Designing a minibinder for Autophagy-related protein 8B

The target was Autophagy-related protein 8B from land plants (Embryophyta).

Target sequence: MAKSSFKLDHTLERRQAEANRIREKYSDRIPVIVEKAERSDIPDIDKKKYLVPADLTVGQFVYVVRKRIKLSPEKAIFIFVKNTLPPTAALMSAIYEENKDEDGFLYMTYSGENTFGLL

Starting binder sequence: EEEEEEAILYVEIIQDKNGNILLIVRIEGEDFGDFPFIFLLPASKPDGELSVEEILKLIKPFLKDFDVEVESAEEEEDEDGDIRRFIIKIRKR

Structure prediction before any mutation:
């Protein structure tokens, strides 16, 4: 079962329909769902859905997320795709092409911890 | 019932370590999606140089057939000066 709350709240058919509409209306934008990792005590994000330009880097998107959750400068944040840390210099468009979900969204998870191995 | 449609633009301007400008724009109003848009602009200015007019030019393609008239614009800056925020109320003429 997917652990994404967005996936739990919406059927695959509805998610596909929304992603298709976005891609048709805004063909140069990448639809991203960003959610907090379950076990992290990092602050919640106020909006989960973002339309990002193709030339935005992963590092720039992480900076956006950091500011949206108002994270103190001394605290770390990590953003994962399929449980793997993507390179910060990678383009969001490249990440999207390699990792998009079957519904057409790119799913990312943020956490205050660098690893998933600890419980 | 209102004759005019209104929308509120919530714009946050963030500058990264390299000086690139990131705009996070959320459009609140009927017929607009609920996805914040991110705009990336190259590093070229100190903070505070983007005007309301320049912001509207960037966003205009996403405003559909809105013939924009600005009713108000408020600007805020956080304590560290890292984030400039605009709340721009617009209406259809």
């Amino acid at each position: 079962m997917a652990k994404s709350s967005f996936k739990l709240d919406h059927t695959l058919e509805r998610r596909q329909a929304e992603a298709n509409r976005i891609r048709e209306k805004y063909s140069d934008r990448i639809p991203v769902i960003v959610e907090k990792a379950e076990r992290s005590d990092i602050p919640d994000i106020d909006k989960k859905k973002y339309l990002v330009p193709a030339d935005l880097t992963v590092g720039q998107f992480v900076y956006v997320v950091r500011k949206r959750i108002k994270l103190s400068p001394e605290k770390a944040i990590f953003i994962f795709v399929k449980n793997t840390l993507p390179p910060t210099a990678a383009l969001m468009s490249a990440i999207y092409e390699e990792n998009k979900d079957e519904d057409g969204f790119l799913y990312m998870t943020y956490s205050g911890e660098n690893t998933f191995g600890l419980l | 019932e209102e004759e005019e449609e209104e929308a509120i633009l919530y714009v946050e301007i963030i500058q990264d370590k390299n000086g690139n400008i990131l705009l996070i724009v959320r459009i609140e109003g009927e017929d607009f999606g609920d996805f914040p848009f991110i705009f990336l602009l190259p590093a070229s200015k100190p903070d505070g140089e983007l005007s309301v007019e320049e912001i509207l030019k960037l966003i205009k393609p996403f405003l559909k057939d809105f013939d924009v008239e600005v009713e108000s614009a408020e600007e805020e800056e956080d304590e560290d000066g890292d984030i400039r925020r605009f709340i721009i109320k617009i209406r259809k003429r």

Every structure and outcome below is a computed prediction about the interface, and none comes from an experiment.

The first mutant changed the binder's R to D at position 26 and I to E at position 38, and it was expected to be a weaker binder than the starting design. On the second strand, D26 turned a like-charge pairing with target K47 into a salt bridge. On the third strand, however, I38 had nestled against target Y50, V52, P53, L56, F61 and V64. The binder shifted, and E38 paired with target R68, keeping only Y50 from that largely hydrophobic group. The lost packing probably outweighed the salt bridges, and the starting design was retained.

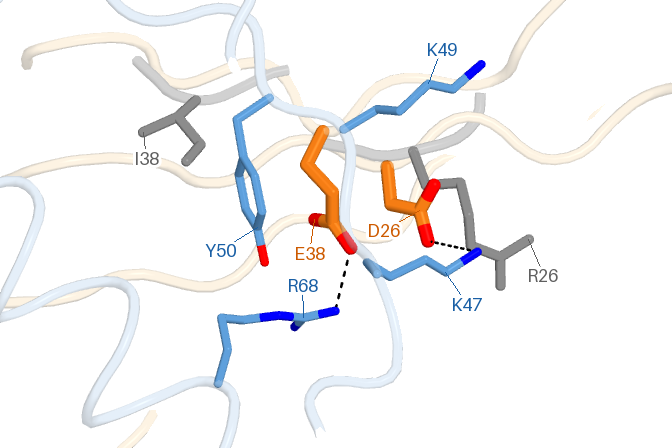
I to E at position 38 and R to D at position 26 near target K47, K49, Y50 and R68, with the old binder laid onto the new pose, old side chains in gray, new ones in orange and target residues in blue. Only one of the repeated predictions is pictured each time, with dashes for its possible hydrogen bonds; the discussion ignores those that don't recur across predictions.

Changing E to D at position 5 had no clear predicted effect. Neither acid made lasting contact with the target from this spot on the first strand, and the mutation was dropped.

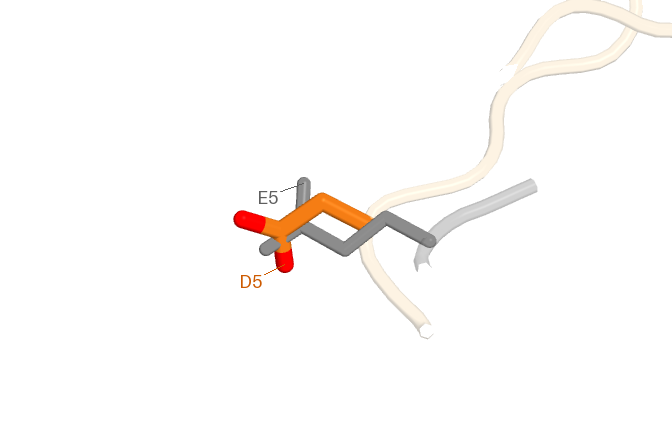
E to D at position 5, with no target residue near enough to draw.

The next mutant combined I to L at position 14, G to D at position 33 and F to E at position 66. The predicted effect was positive. On the first strand, L14 kept the isoleucine's contacts with target Y63 and K67 and added V64. In a loop where glycine had made no steady contact, D33 formed salt bridges with target R21 and K25 and a hydrogen bond with target Y26. Position 66 stayed clear of the target. An acid suits that basic patch, though no mutation was tested alone. With all three carried forward, this became the best design so far.

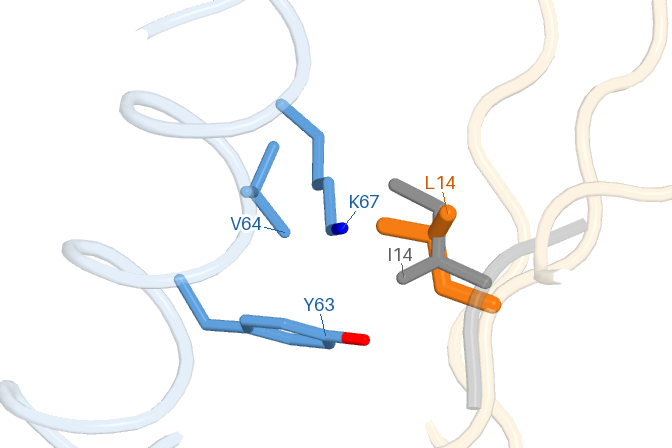
I to L at position 14 beside target Y63, V64 and K67.

With L to A at position 22, R to T at position 26 and P to S at position 36, predicted binding was about level with the best design so far. A22 gave up leucine's contacts with target Q60 and Y63, while T26 removed the like charge near target K47. S36 kept the backbone hydrogen bond to target L51 and added one to K49. Gains and losses may have cancelled, and none of the mutations was kept.

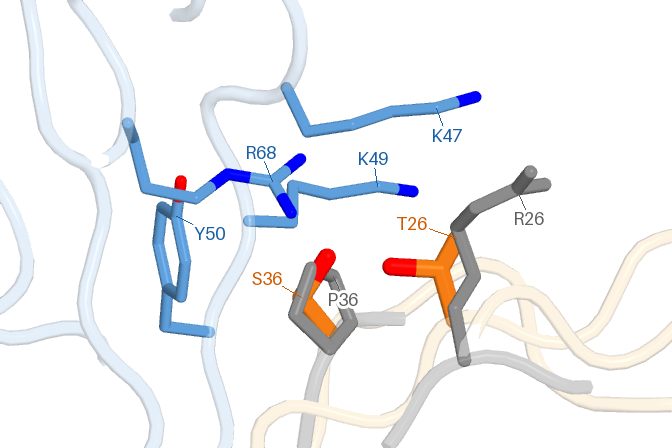
P to S at position 36 and R to T at position 26 near target K47, K49, Y50 and R68.

A mutant with D to Q at position 65 was expected to bind about equally well. This loop position did not engage the target with either residue, and D65 stayed.

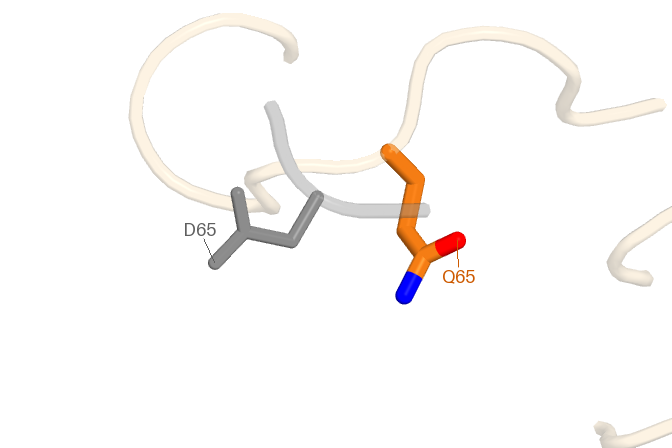
D to Q at position 65, with no target residue within drawing range.

N to L at position 20, F to D at position 35 and L to V at position 40 together had a neutral predicted effect. L20 leaned on target Q60, which asparagine had only grazed. Loop residue F35 had lain against target I22, K49 and L51, whereas D35 formed a salt bridge with K49. The binder shifted, moving position 40 from target D55, L56 and Q60 to V52, P53 and V64, and binder D33 lost its bridge to target K25. This apparent trade of contacts was not adopted.

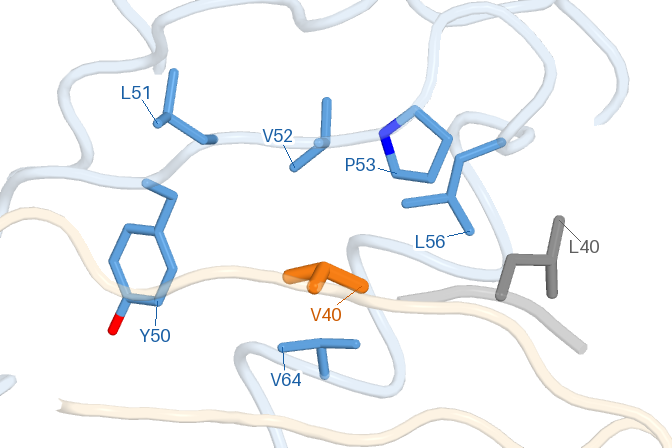
L to V at position 40 near target Y50, L51, V52, P53, L56 and V64, with the old binder laid onto the new pose.

Another mutant carried Q to S at position 15, L to H at position 22 and I to E at position 38. It was expected to be a much weaker binder. S15 preserved a backbone hydrogen bond to target Y63, and H22 still touched target Q60 and Y63. E38 kept its backbone bonds to target R29 and L51 but lost all the packing on V52, P53, L56, F61 and V64. Binder D16 and D33 also lost polar contacts. Both mutants with E38 had now fared poorly, suggesting that this hydrophobic site accepts a charge badly, although the mutation was never isolated. The set was discarded.

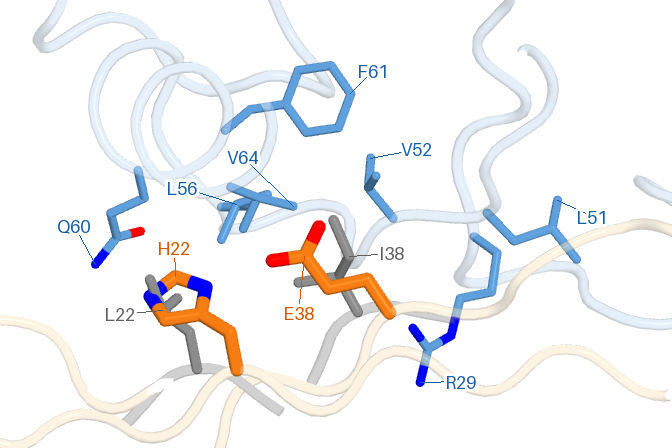
I to E at position 38 and L to H at position 22 among target R29, L51, V52, L56, Q60, F61 and V64.

Predicted binding held steady with Q to R at position 15, L to H at position 40 and F to L at position 62. R15 kept the backbone bond to target Y63. H40 left target Q60 but still lay against L56 and hydrogen bonded to D55, so a polar ring seemed tolerable there. In the binder's helix, L62 retained target Y26 and lost R29. Nothing was carried forward.

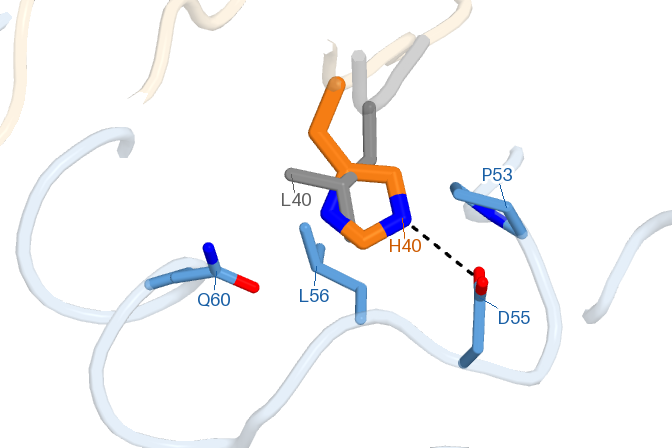
L to H at position 40 beside target P53, D55, L56 and Q60.

For Q to E at position 15 with F to W at position 37, the predicted effect was negative. E15 kept the backbone bond to target Y63. F37, on the third strand, had rested on target Y26 and L51. The larger W37 instead sat among target I22, P31, K49, Y50, L51 and F105 and hydrogen bonded to E18. The binder shifted, breaking the links from its D16 to target Q60 and its D33 to target R21. Accommodating the tryptophan may have cost more than it gained, though E15 could have contributed. Both were dropped.

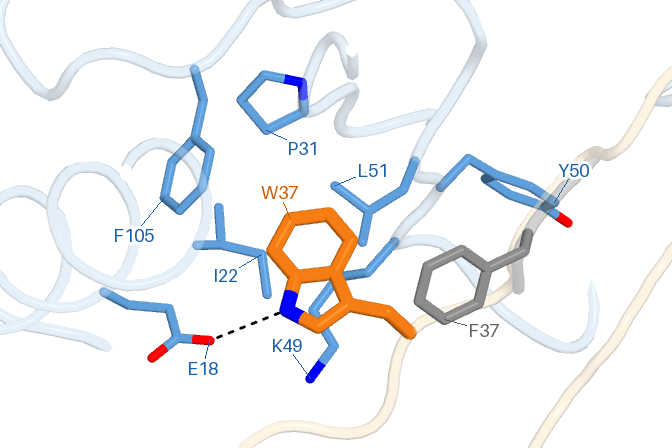
F to W at position 37 among target E18, I22, P31, K49, Y50, L51 and F105, with the old binder laid onto the new pose.

F to H at position 37 and G to F at position 48 gave a mutant expected to be neither stronger nor weaker. H37 touched target Y26 and L51 just as phenylalanine had, suggesting that a ring of modest size sufficed. Loop position 48 made no steady contact either way. Neither mutation was kept.

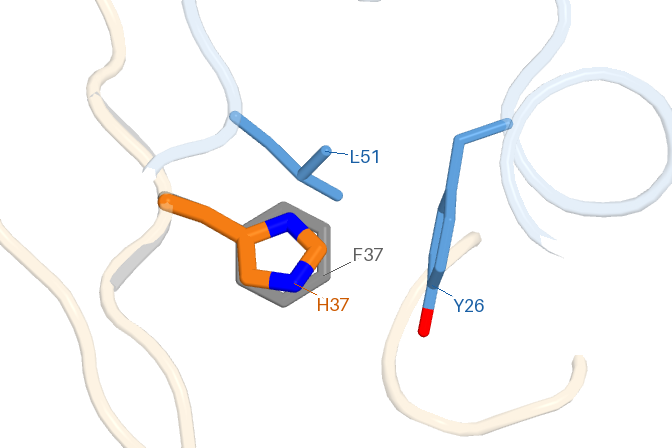
F to H at position 37 beside target Y26 and L51.

The combination of N to H at position 20, F to D at position 35 and L to H at position 40 also had little predicted effect. H20 only brushed target Q60, while H40 hydrogen bonded to it and stayed on L56. D35 lost target I22 and came near the like charge of E18, but its salt bridge with K49 may have compensated. The best design so far was unchanged.

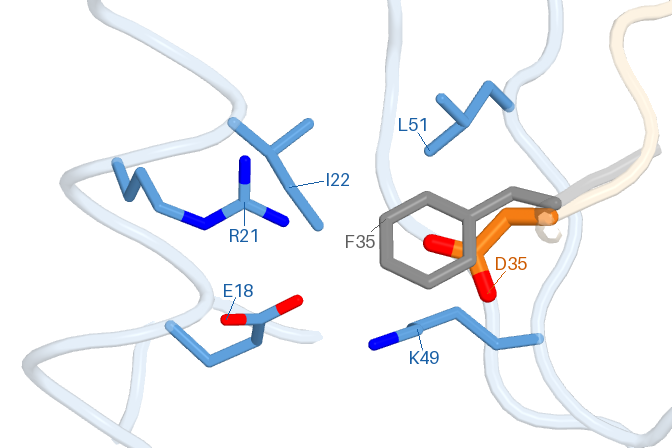
F to D at position 35 near target E18, R21, I22, K49 and L51.

Shortening I to V at position 24 left predicted binding about the same. This second-strand residue still touched target V64 and now also R68, so the missing carbon seemed dispensable. I24 remained.

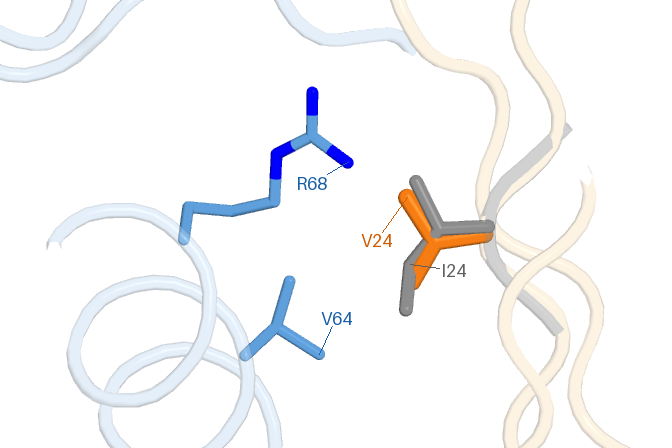
I to V at position 24 beside target V64 and R68.

The single mutation P to A at position 36 was expected to make a stronger binder. Proline had bonded through its backbone to target L51, but it has no amide hydrogen to donate. A36 bonded to both K49 and L51 and stayed against target Y50, plausibly extending the pairing between binder and target strands. Binder D34 also gained a backbone bond to target K47. Serine had made the same backbone bonds at position 36, but its companion mutations may have masked any benefit. The A36 mutant became the best design so far.

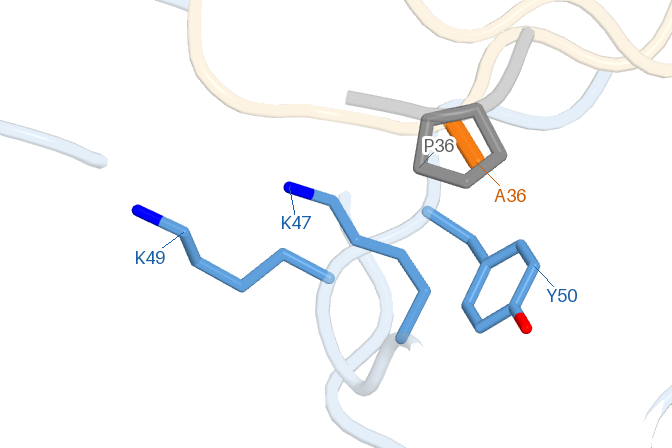
P to A at position 36 beside target K47, K49 and Y50.

Next came R to E at position 26 and F to E at position 39, whose joint predicted effect was positive. R26 had lain against target K47 and close to the like charge of R68. E26 kept the K47 contact and formed a salt bridge with R68. On the third strand, F39 had scarcely reached target R29, whereas E39 formed a salt bridge with it. Both acids complemented basic neighbours while leaving I38 in place, though their separate contributions were unknown. This mutant became the best design so far.

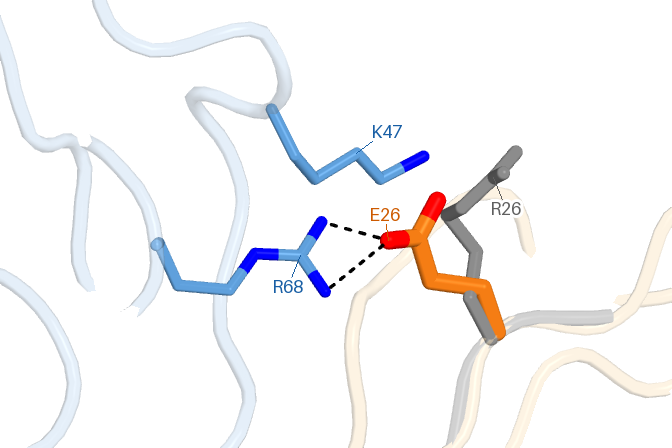
R to E at position 26 beside target K47 and R68.

On that background, Q to R at position 15 made no appreciable predicted difference. Like every residue tried there, arginine bonded to target Y63 through the backbone, which does not require a particular side chain. Q15 stayed.

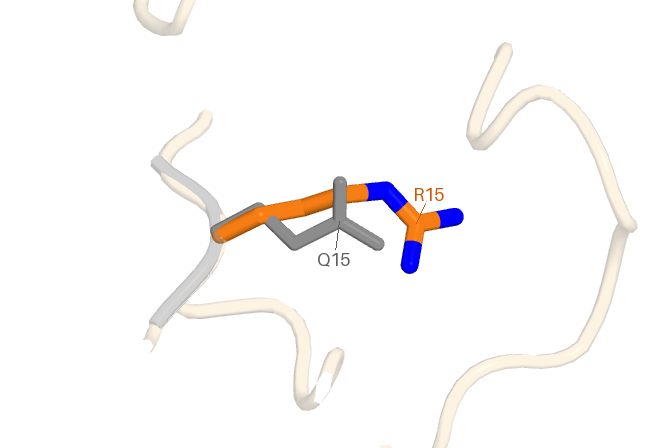
Q to R at position 15, with no target residue close enough to draw.

I to V at position 24, repeated on the newer background, again had a neutral predicted effect. Valine maintained the contact with target V64 and was not adopted.

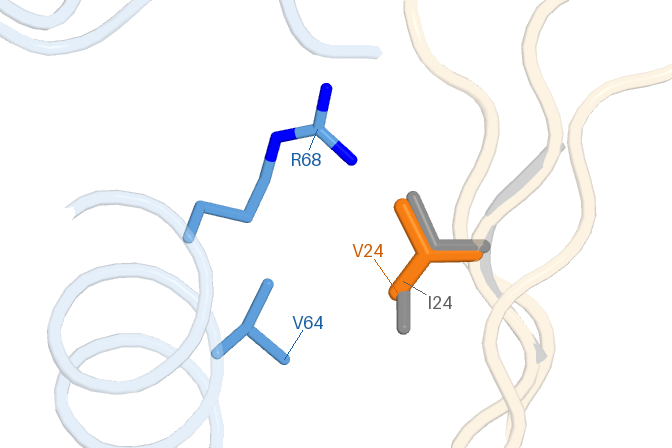
I to V at position 24 near target V64 and R68.

The best design overall was therefore the one carrying L14, E26, D33, A36, E39 and E66. It was expected to be a much stronger binder than the starting design, and its interface was predicted with confidence.

Final binder sequence: EEEEEEAILYVEILQDKNGNILLIVEIEGEDFDDFAFIELLPASKPDGELSVEEILKLIKPFLKDEDVEVESAEEEEDEDGDIRRFIIKIRKR

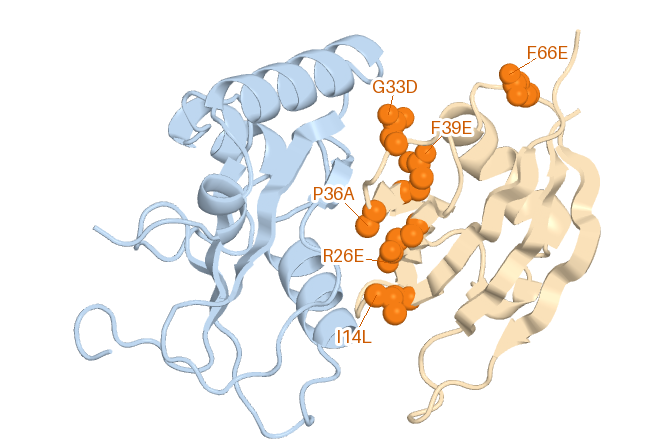
The whole final complex, with the target in pale blue, the binder in pale orange and side chains that differ from the start as orange spheres.

The predictions favored a binder whose third strand paired with target K49 and L51, using a small residue such as alanine at position 36 in place of proline. They favored a hydrophobic side chain at position 38 against target V52, P53, L56, F61 and V64, with aliphatic residues at positions 14 and 24 covering target Y63 and V64. Phenylalanine or histidine suited position 37, while positions 15, 35 and 40 tolerated some variety.

Around this core, the favored designs placed acids opposite the target's basic residues: binder position 33 by R21 and K25, position 26 by R68, and position 39 by R29. The predictions argued most against a charge at position 38, even with salt bridges gained, and more tentatively against tryptophan at position 37.